Target, rodent interleukin 24: MLRELAQRSPHRKNQPLSNSGLQHHFRTAEAPVRSWTQMSSKLQTLSCLSLILLVWNQVPGLQGHEFRFGPCRVEGVVLSELWEAFSAMKSTVQTQDDITSVRLLKSQVLHNVSDAESCYLVHSLLKFYLNTVFKNYPSKVAKFKISKSFSTLANNFFVIVSKLHPSKDKDMLSISESAHRRFLLFCKAFKQMDTEAALVKAFGEVDILLTWMQNFYHL

Starting minibinder: GRPFTKEEFERMKQIIKQFIREVRDGVELPDERADGIVRAINELHEQGVSLEEIDEGLDELHKAYKGKSEDEIQEYNYKLRMKVLN

Folding the sequences together gives this model.
């Protein structure tokens, strides 16, 4: 079926260099590209396609609600589903956090975030949760990783991230940098803790994250 | 890859509509939803994913989703994403 399209727009791999089969991956001058994208391209393609299908396959008549992070609009995610999913795990995750004197999502990270900053900040925070917190959550407390609630939470974070398109215009650079400085405060706090303790604490702070995101949710 | 031509866009749209019809028991995907999916696939193609890779991916997802409940599909998608993050 797609073979006819491929013949009209053939994507040919360049001929190998004269050296051995070792080829340096040439990135299209994009921002920081992670090495795993080169090793898992088939899995990444499959994951991207599954996400595309998930994002657009939701029933539109039930989605009168959306997040608006300044110019970034995210439809098709139901905030109450996020809360229901986290609430099912909340007491278990939060009782495992022994360090009550520390908070990663401090007011300096989330307080007085402008609408313009919010799209950059939420994008960075949600990517961190997906790529670090949910991915590396400790296995001895990890029965949630295969639960419906954990799957629901993680998949909806993927949907939000996939629909966020923070502007790369030069006029937005100072706002992007301001949001990045806020994100770095969160990262610094995370790195100052033992990694396992930080992962447990960060997961427990999903209620703080959802509370802040709710300010951008419109009926 | 280059952006889809109008002809390629319409062919991909019909592929996606049929995919959804088969996976979701005859659900007819509204045209605006199909357009959104095809635009996102076109962006993926522009980033370097070949049409052959897209076709193979859609075939694999079709096998994984056909006959499955929404909960089963959601769990499959979660496991897939976790493999990508490893």
């Amino acid at each position: 079926m797609l073979r006819e399209l491929a013949q009209r727009s053939p994507h040919r791999k360049n001929q190998p260099l004269s050296n051995s089969g070792l080829q340096h991956h040439f990135r299209t001058a994009e921002a920081p590209v992670r090495s795993w994208t080169q090793m898992s391209s088939k899995l990444q393609t499959l994951s991207c396609l599954s996400l595309i299908l998930l994002v657009w396959n939701q029933v539109p008549g039930l989605q009168g609600h959306e997040f608006r992070f300044g110019p970034c609009r995210v439809e098709g995610v139901v905030l109450s589903e996020l809360w229901e999913a986290f609430s099912a795990m909340k007491s278990t995750v939060q009782t495992q956090d022994d360090i009550t004197s520390v908070r990663l999502l401090k007011s300096q990270v989330l307080h007085n975030v402008s609408d313009a900053e919010s799209c950059y900040l939420v994008h960075s925070l949600l990517k961190f949760y997906l790529n670090t917190v949910f991915k590396n959550y400790p296995s001895k407390v990890a029965k949630f990783k295969i639960s419906k609630s954990f799957s629901t939470l993680a998949n909806n974070f993927f949907v939000i991230v996939s629909k966020l398109h923070p502007s790369k215009d030069k006029d937005m650079l100072s706002i992007s940098e301001s949001a990045h400085r806020r994100f770095l405060l969160f990262c610094k706090a995370f790195k100052q803790m033992d990694t396992e303790a930080a992962l447990v604490k960060a997961f427990g702070e999903v209620d703080i994250l959802l509370t802040w995101m709710q300010n951008f949710y419109h009926l | 890859g280059r952006p889809f031509t109008k002809e390629e866009f319409e062919r991909m749209k019909q592929i996606i509509k049929q995919f959804i019809r088969e996976v979701r028991d005859g659900v007819e995907l509204p045209d605006e939803r199909a357009d959104g999916i095809v635009r996102a696939i076109n962006e993926l193609h522009e980033q370097g994913v070949s049409l052959e890779e897209i076709d193979e991916g859609l075939d694999e997802l079709h096998k994984a989703y056909k006959g499955k409940s929404e909960d089963e599909i959601q769990e499959y998608n979660y496991k897939l994403r976790m493999k990508v993050l490893n």

All structures and binding effects described here were inferred by computation, not measured.

## Trial 1: position 8

E8->D left computed binding about where it was. Binder E8, in helix 1, had no lasting contact with the target, and the mutation shortened it while keeping its charge. The variant could not be placed reliably on the target, so its contacts were unknown. The starting design remained the parent.

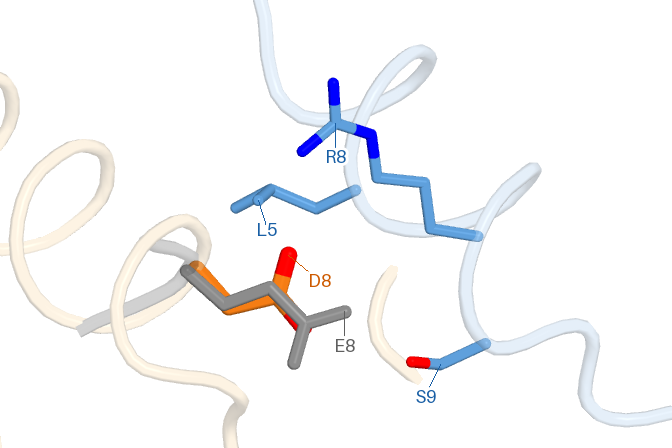
E8->D near target L5, R8 and S9, with the variant overlaid on the parent's pose (old side chain gray, new one orange, target residues blue). In every panel, a dashed line is a polar contact in that particular model; only those that persist from model to model count as bonds in the text.

## Trial 2: position 8 again

With E8->M, predicted binding was again essentially unchanged. The binder shifted, but methionine found no regular partner on the target either, suggesting that this position contributed little. The mutation was dropped.

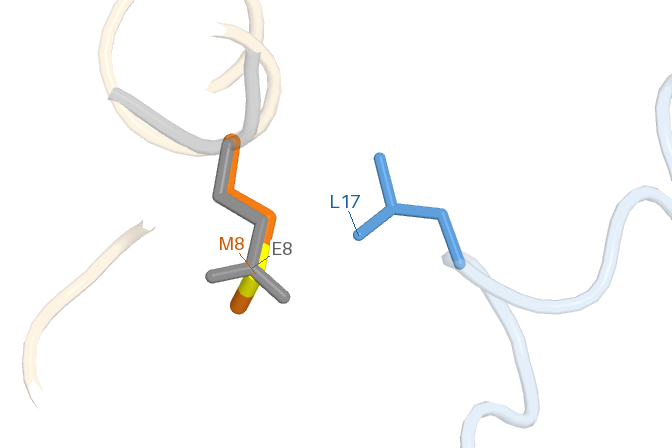
E8->M and target L17, with the parent overlaid on the new pose.

## Trial 3: positions 24 and 77

R24->L + N77->F was expected to be a weaker binder. In the parent, loop residue R24 hydrogen-bonded to target N57, including its backbone, while N77 in helix 4 grazed target S50 and N155. Losing those bonds or crowding polar neighbours with a phenyl ring might have hurt, but the variant had no reliable placement and neither mutation was tested alone. Both were dropped.

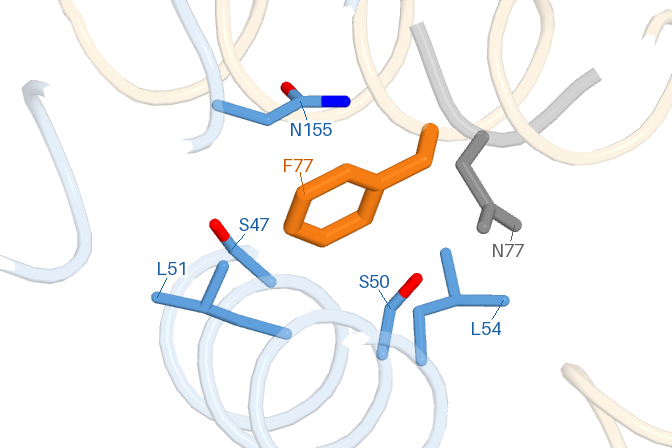
N77->F among target S47, S50, L51, L54 and N155.

## Trial 4: position 55

D55->N made no appreciable difference to computed binding. The mutation removed a negative charge from helix 3, and although the pose moved, neither side chain engaged the target consistently. The parent was retained.

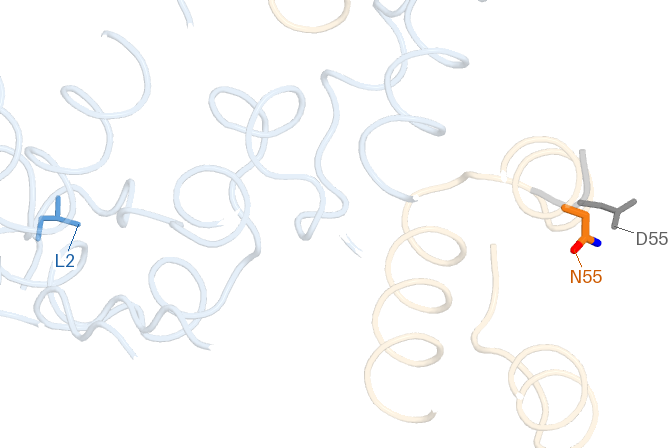
D55->N shown with target L2.

## Trial 5: positions 7 and 74

E7->V + Q74->S was expected to bind about as well as the parent. Position 7 in helix 1 had no persistent contact in either form. In helix 4, Q74 had hydrogen-bonded to target T152 and, through its own backbone, to N155, whereas the shorter serine only brushed target S151 and N155. The binder moved and its L29 met target W56, possibly offsetting the loss. Neither mutation was kept.

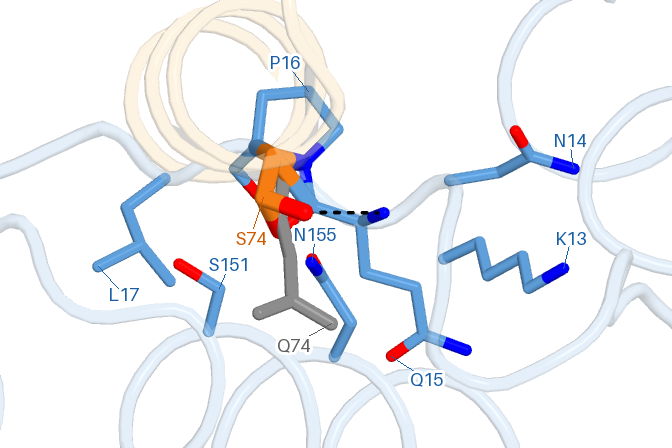
Q74->S with target S151, N155 and K13 through L17, the parent overlaid on the new pose.

## Trial 6: position 81

Computed binding went up sharply with R81->H. In helix 4, the arginine had hydrogen-bonded to target S50 and N155 and rested against L51 and F158. Histidine kept those hydrophobic contacts, lay against target S47 and N155, and hydrogen-bonded to S47. As the pose adjusted, binder Q74 gained a hydrogen bond to target N155, and binder Y78 lost contact with target S151.

A compact ring with polar nitrogens plausibly suited this mix of serines and hydrophobic side chains better than a long, charged arginine. The variant became the parent.

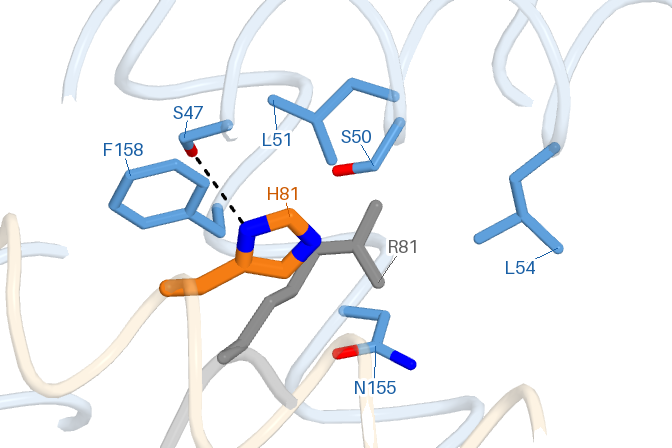
R81->H among target S47, S50, L51, N155 and F158.

## Trial 7: position 85

Predicted binding held level after L85->V. Near the end of helix 4, valine touched the same target residues as leucine (L130, N131 and F158), so a smaller hydrophobic group apparently sufficed. A shift also brought binder M82 against target L130 and binder K83 against target L43, with no net benefit. L85 was retained.

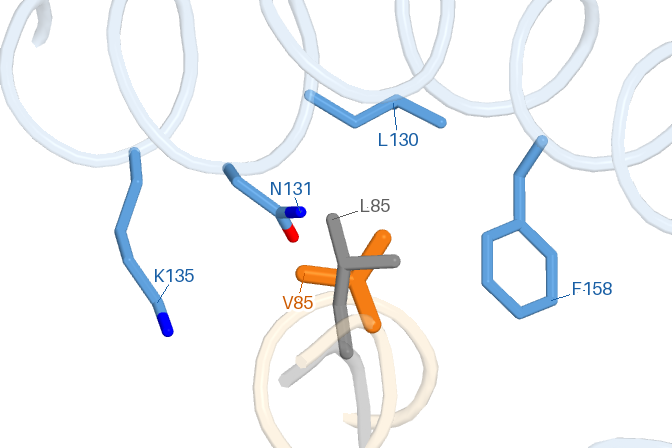
L85->V with target L130, N131, K135 and F158, the parent overlaid on the new pose.

## Trial 8: positions 20 and 84

I20->L + V84->T was expected to be a stronger binder. In helix 1, I20 had lacked a stable partner, while the differently branched leucine reached target W56. In helix 4, V84 had contacted target L43, Q44, S47 and F158, of which the more polar threonine kept only L43. In the altered pose, binder Y78 met target S151 and binder K83 met target L43.

Covering the tryptophan ring was a plausible source of the gain, but the two mutations were not separated. Both were carried into the new parent.

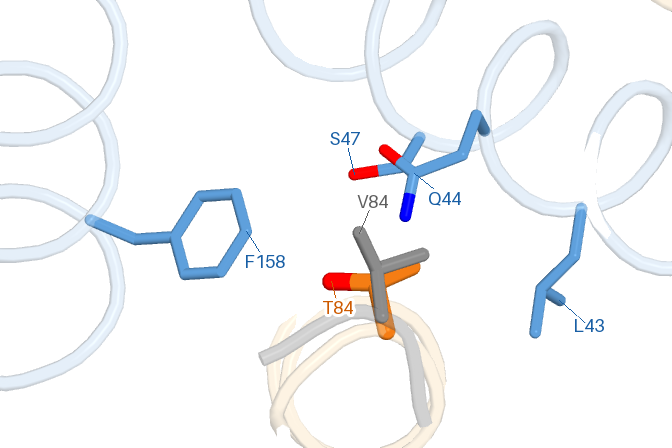
V84->T beside target L43, Q44, S47 and F158.

## Trial 9: position 75

E75->K had little effect on computed binding. Both side chains at this helix 4 position only skimmed target S151, probably too marginal a contact for the charge reversal to matter. The parent stayed the same.

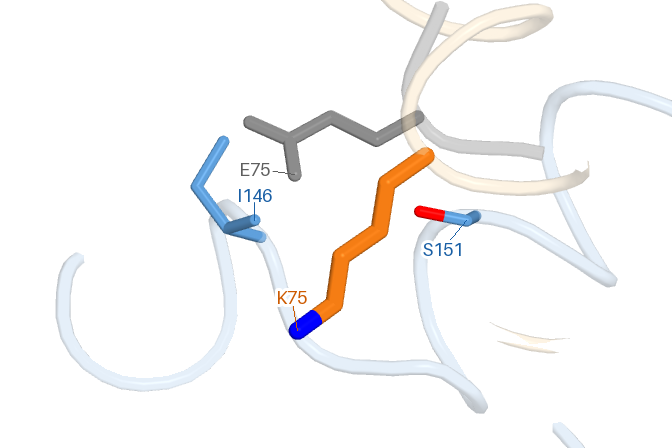
E75->K near target I146 and S151.

## Trial 10: positions 20 and 33

For L20->F + R33->Q, predicted binding was comparable to the parent's. The larger phenylalanine traded target W56 for L53 and N57. In helix 2, R33 had lain along target Q58 and hydrogen-bonded to its backbone, while glutamine made only glancing contact with target W56, N57, V59 and P60. The pose changed, and binder I15 lost target L2. Gains and losses may have cancelled, and the pair was discarded.

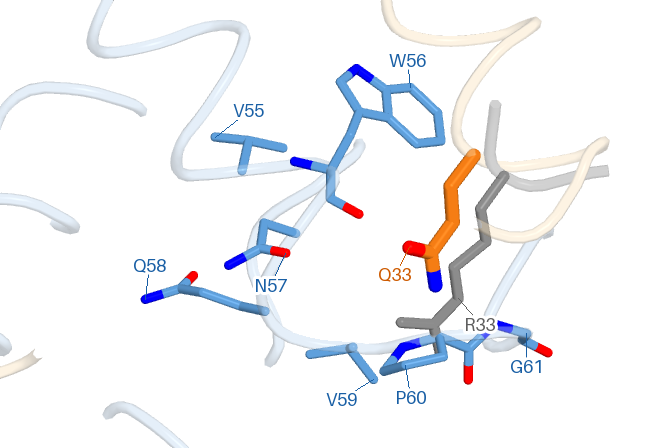
R33->Q beside the target stretch from V55 to G61.

## Trial 11: position 15

I15->E was expected to be neither a stronger nor a weaker binder. The helix 1 isoleucine had leaned on target M1 and L2, and glutamate held no consistent contact. That hydrophobic touch at the target's N-terminus therefore seemed dispensable. The mutation was not adopted.

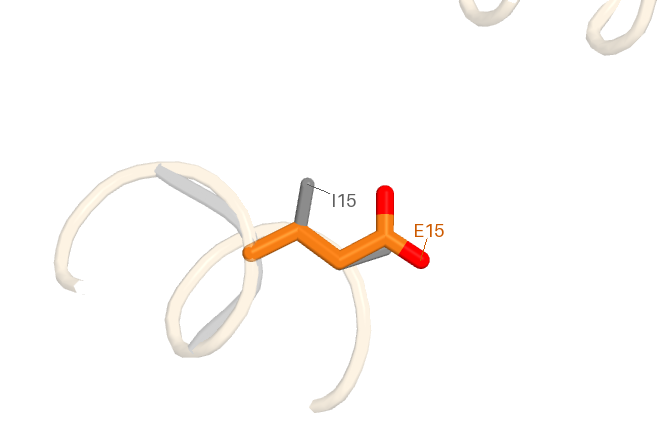
I15->E with the parent overlaid on the new pose and no target residue near enough to draw.

## Trial 12: positions 8 and 24

Computed binding stayed about the same with E8->R + R24->H. Position 8 again lacked a regular partner. In this parent, R24 only grazed target W56, and histidine made a similarly faint contact with target N57. The binder shifted and its I15 lost target M1, a contact that had already looked expendable. The parent was kept.

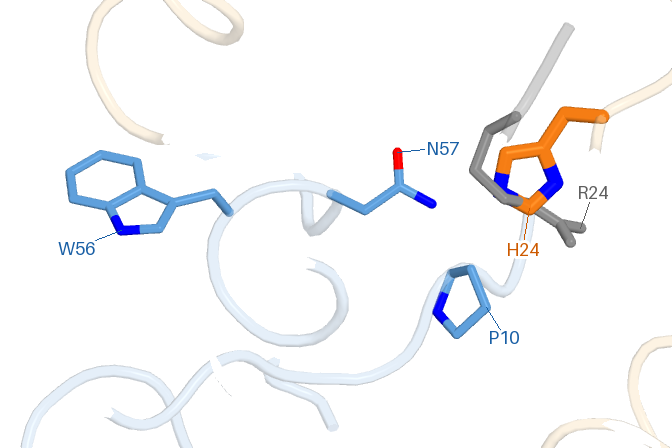
R24->H with target P10, W56 and N57.

## Trial 13: positions 24 and 82

R24->I + M82->R was expected to be a much stronger binder. Isoleucine settled against target W56, which R24 had only brushed. In helix 4, M82 had lightly touched target L130 and F134, whereas arginine hydrogen-bonded to the backbone of target K135. With the accompanying shift, binder Y65 and N77 gained hydrogen bonds to target S50, binder Y78 met target F158, and binder I15 lost target M1.

A hydrophobic partner for the tryptophan, a long hydrogen-bond donor for the backbone and the new polar contacts could each have helped, so neither mutation could be credited alone. This variant became the parent.

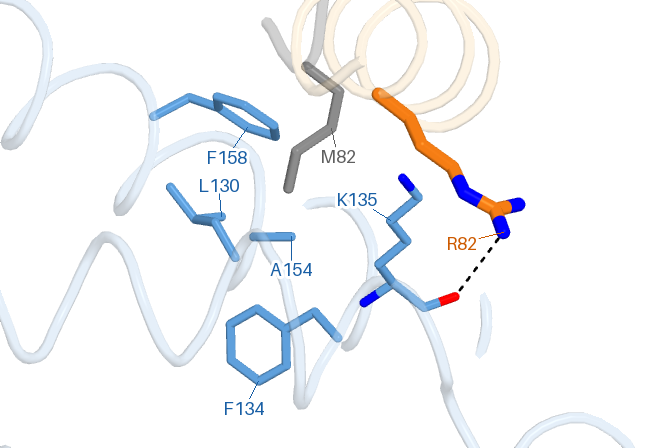
M82->R among target L130, F134, K135, A154 and F158.

## Trial 14: position 22

With E22->R, computed binding went down. The helix 1 glutamate had only skimmed target M1, and arginine had no lasting contact, so local interactions explained little. The binder moved, bringing its I37 against target W56 and its R82 against target K135, but breaking the hydrogen bonds from Y65 and N77 to target S50. That indirect loss may have caused the decline. E22 was retained.

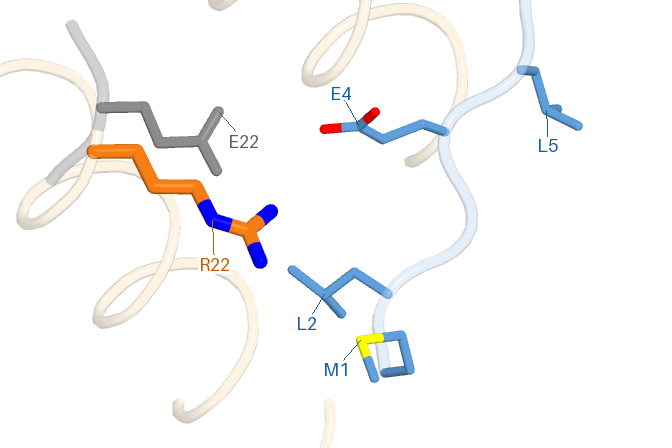
E22->R near target M1, L2, E4 and L5.

## Trial 15: positions 2 and 19

R2->Y + F19->Y was expected to be a weaker binder. Loop position 2 had no persistent contact before or after. In helix 1, F19 had nestled against target L2 and L53, and tyrosine lost both. New contacts from binder M12 and D55 to target L2, and from binder L51 to target A6, did not compensate. The added hydroxyl may have been poorly suited to the leucines, though F19->Y was not tested alone. The pair was dropped.

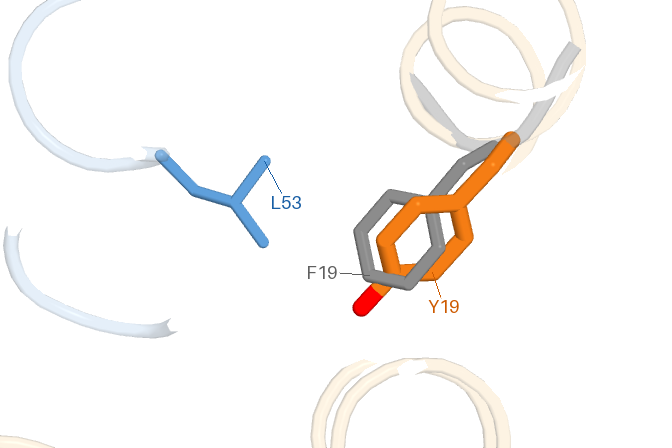
F19->Y and target L53, with the parent overlaid on the new pose.

## What the predictions favored

The best design came from trial 13 and carried I20->L + R24->I + R81->H + M82->R + V84->T. It was expected to be a much stronger binder than the start, and its interface was modelled with confidence.

Final sequence: GRPFTKEEFERMKQIIKQFLREVIDGVELPDERADGIVRAINELHEQGVSLEEIDEGLDELHKAYKGKSEDEIQEYNYKLHRKTLN

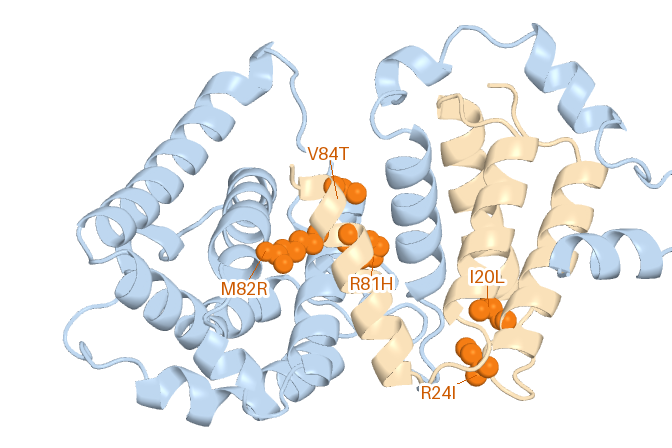
The final complex, with the target pale blue, the binder pale orange and side chains that differ from the start as orange spheres.

The predictions favored hydrophobic cover for the target helix from L43 to L53. Binder F19, I37, A40, I41, L44, L58, L61 and L80 supplied it, although most were never varied. Aliphatic side chains at binder 20 and 24 extended that cover to target W56.

Helix 4 called for mixed chemistry. The clearest single preference was histidine over arginine at 81, where the ring ultimately hydrogen-bonded to target S47 and S50 and lay against L51 and F158. Around it, polar binder residues anchored the interface: Y65 (from helix 3) and N77 to target S50, Q74 to N155, R82 to the K135 backbone, and D71 to K148 by a salt bridge. Aromatic Y78 and a hydrophobic residue at 85 covered the patch around target F158.

The mutations tried at binder 8, 15, 55 and 75 offered no predicted gain. The models argued against arginine at 22 and, less certainly because they came in pairs, against tyrosine at 19 and phenylalanine at 77. Overall, they favored keeping nonpolar side chains against target L53 and W56, and avoiding changes that disturbed the hydrogen bonds around target S50.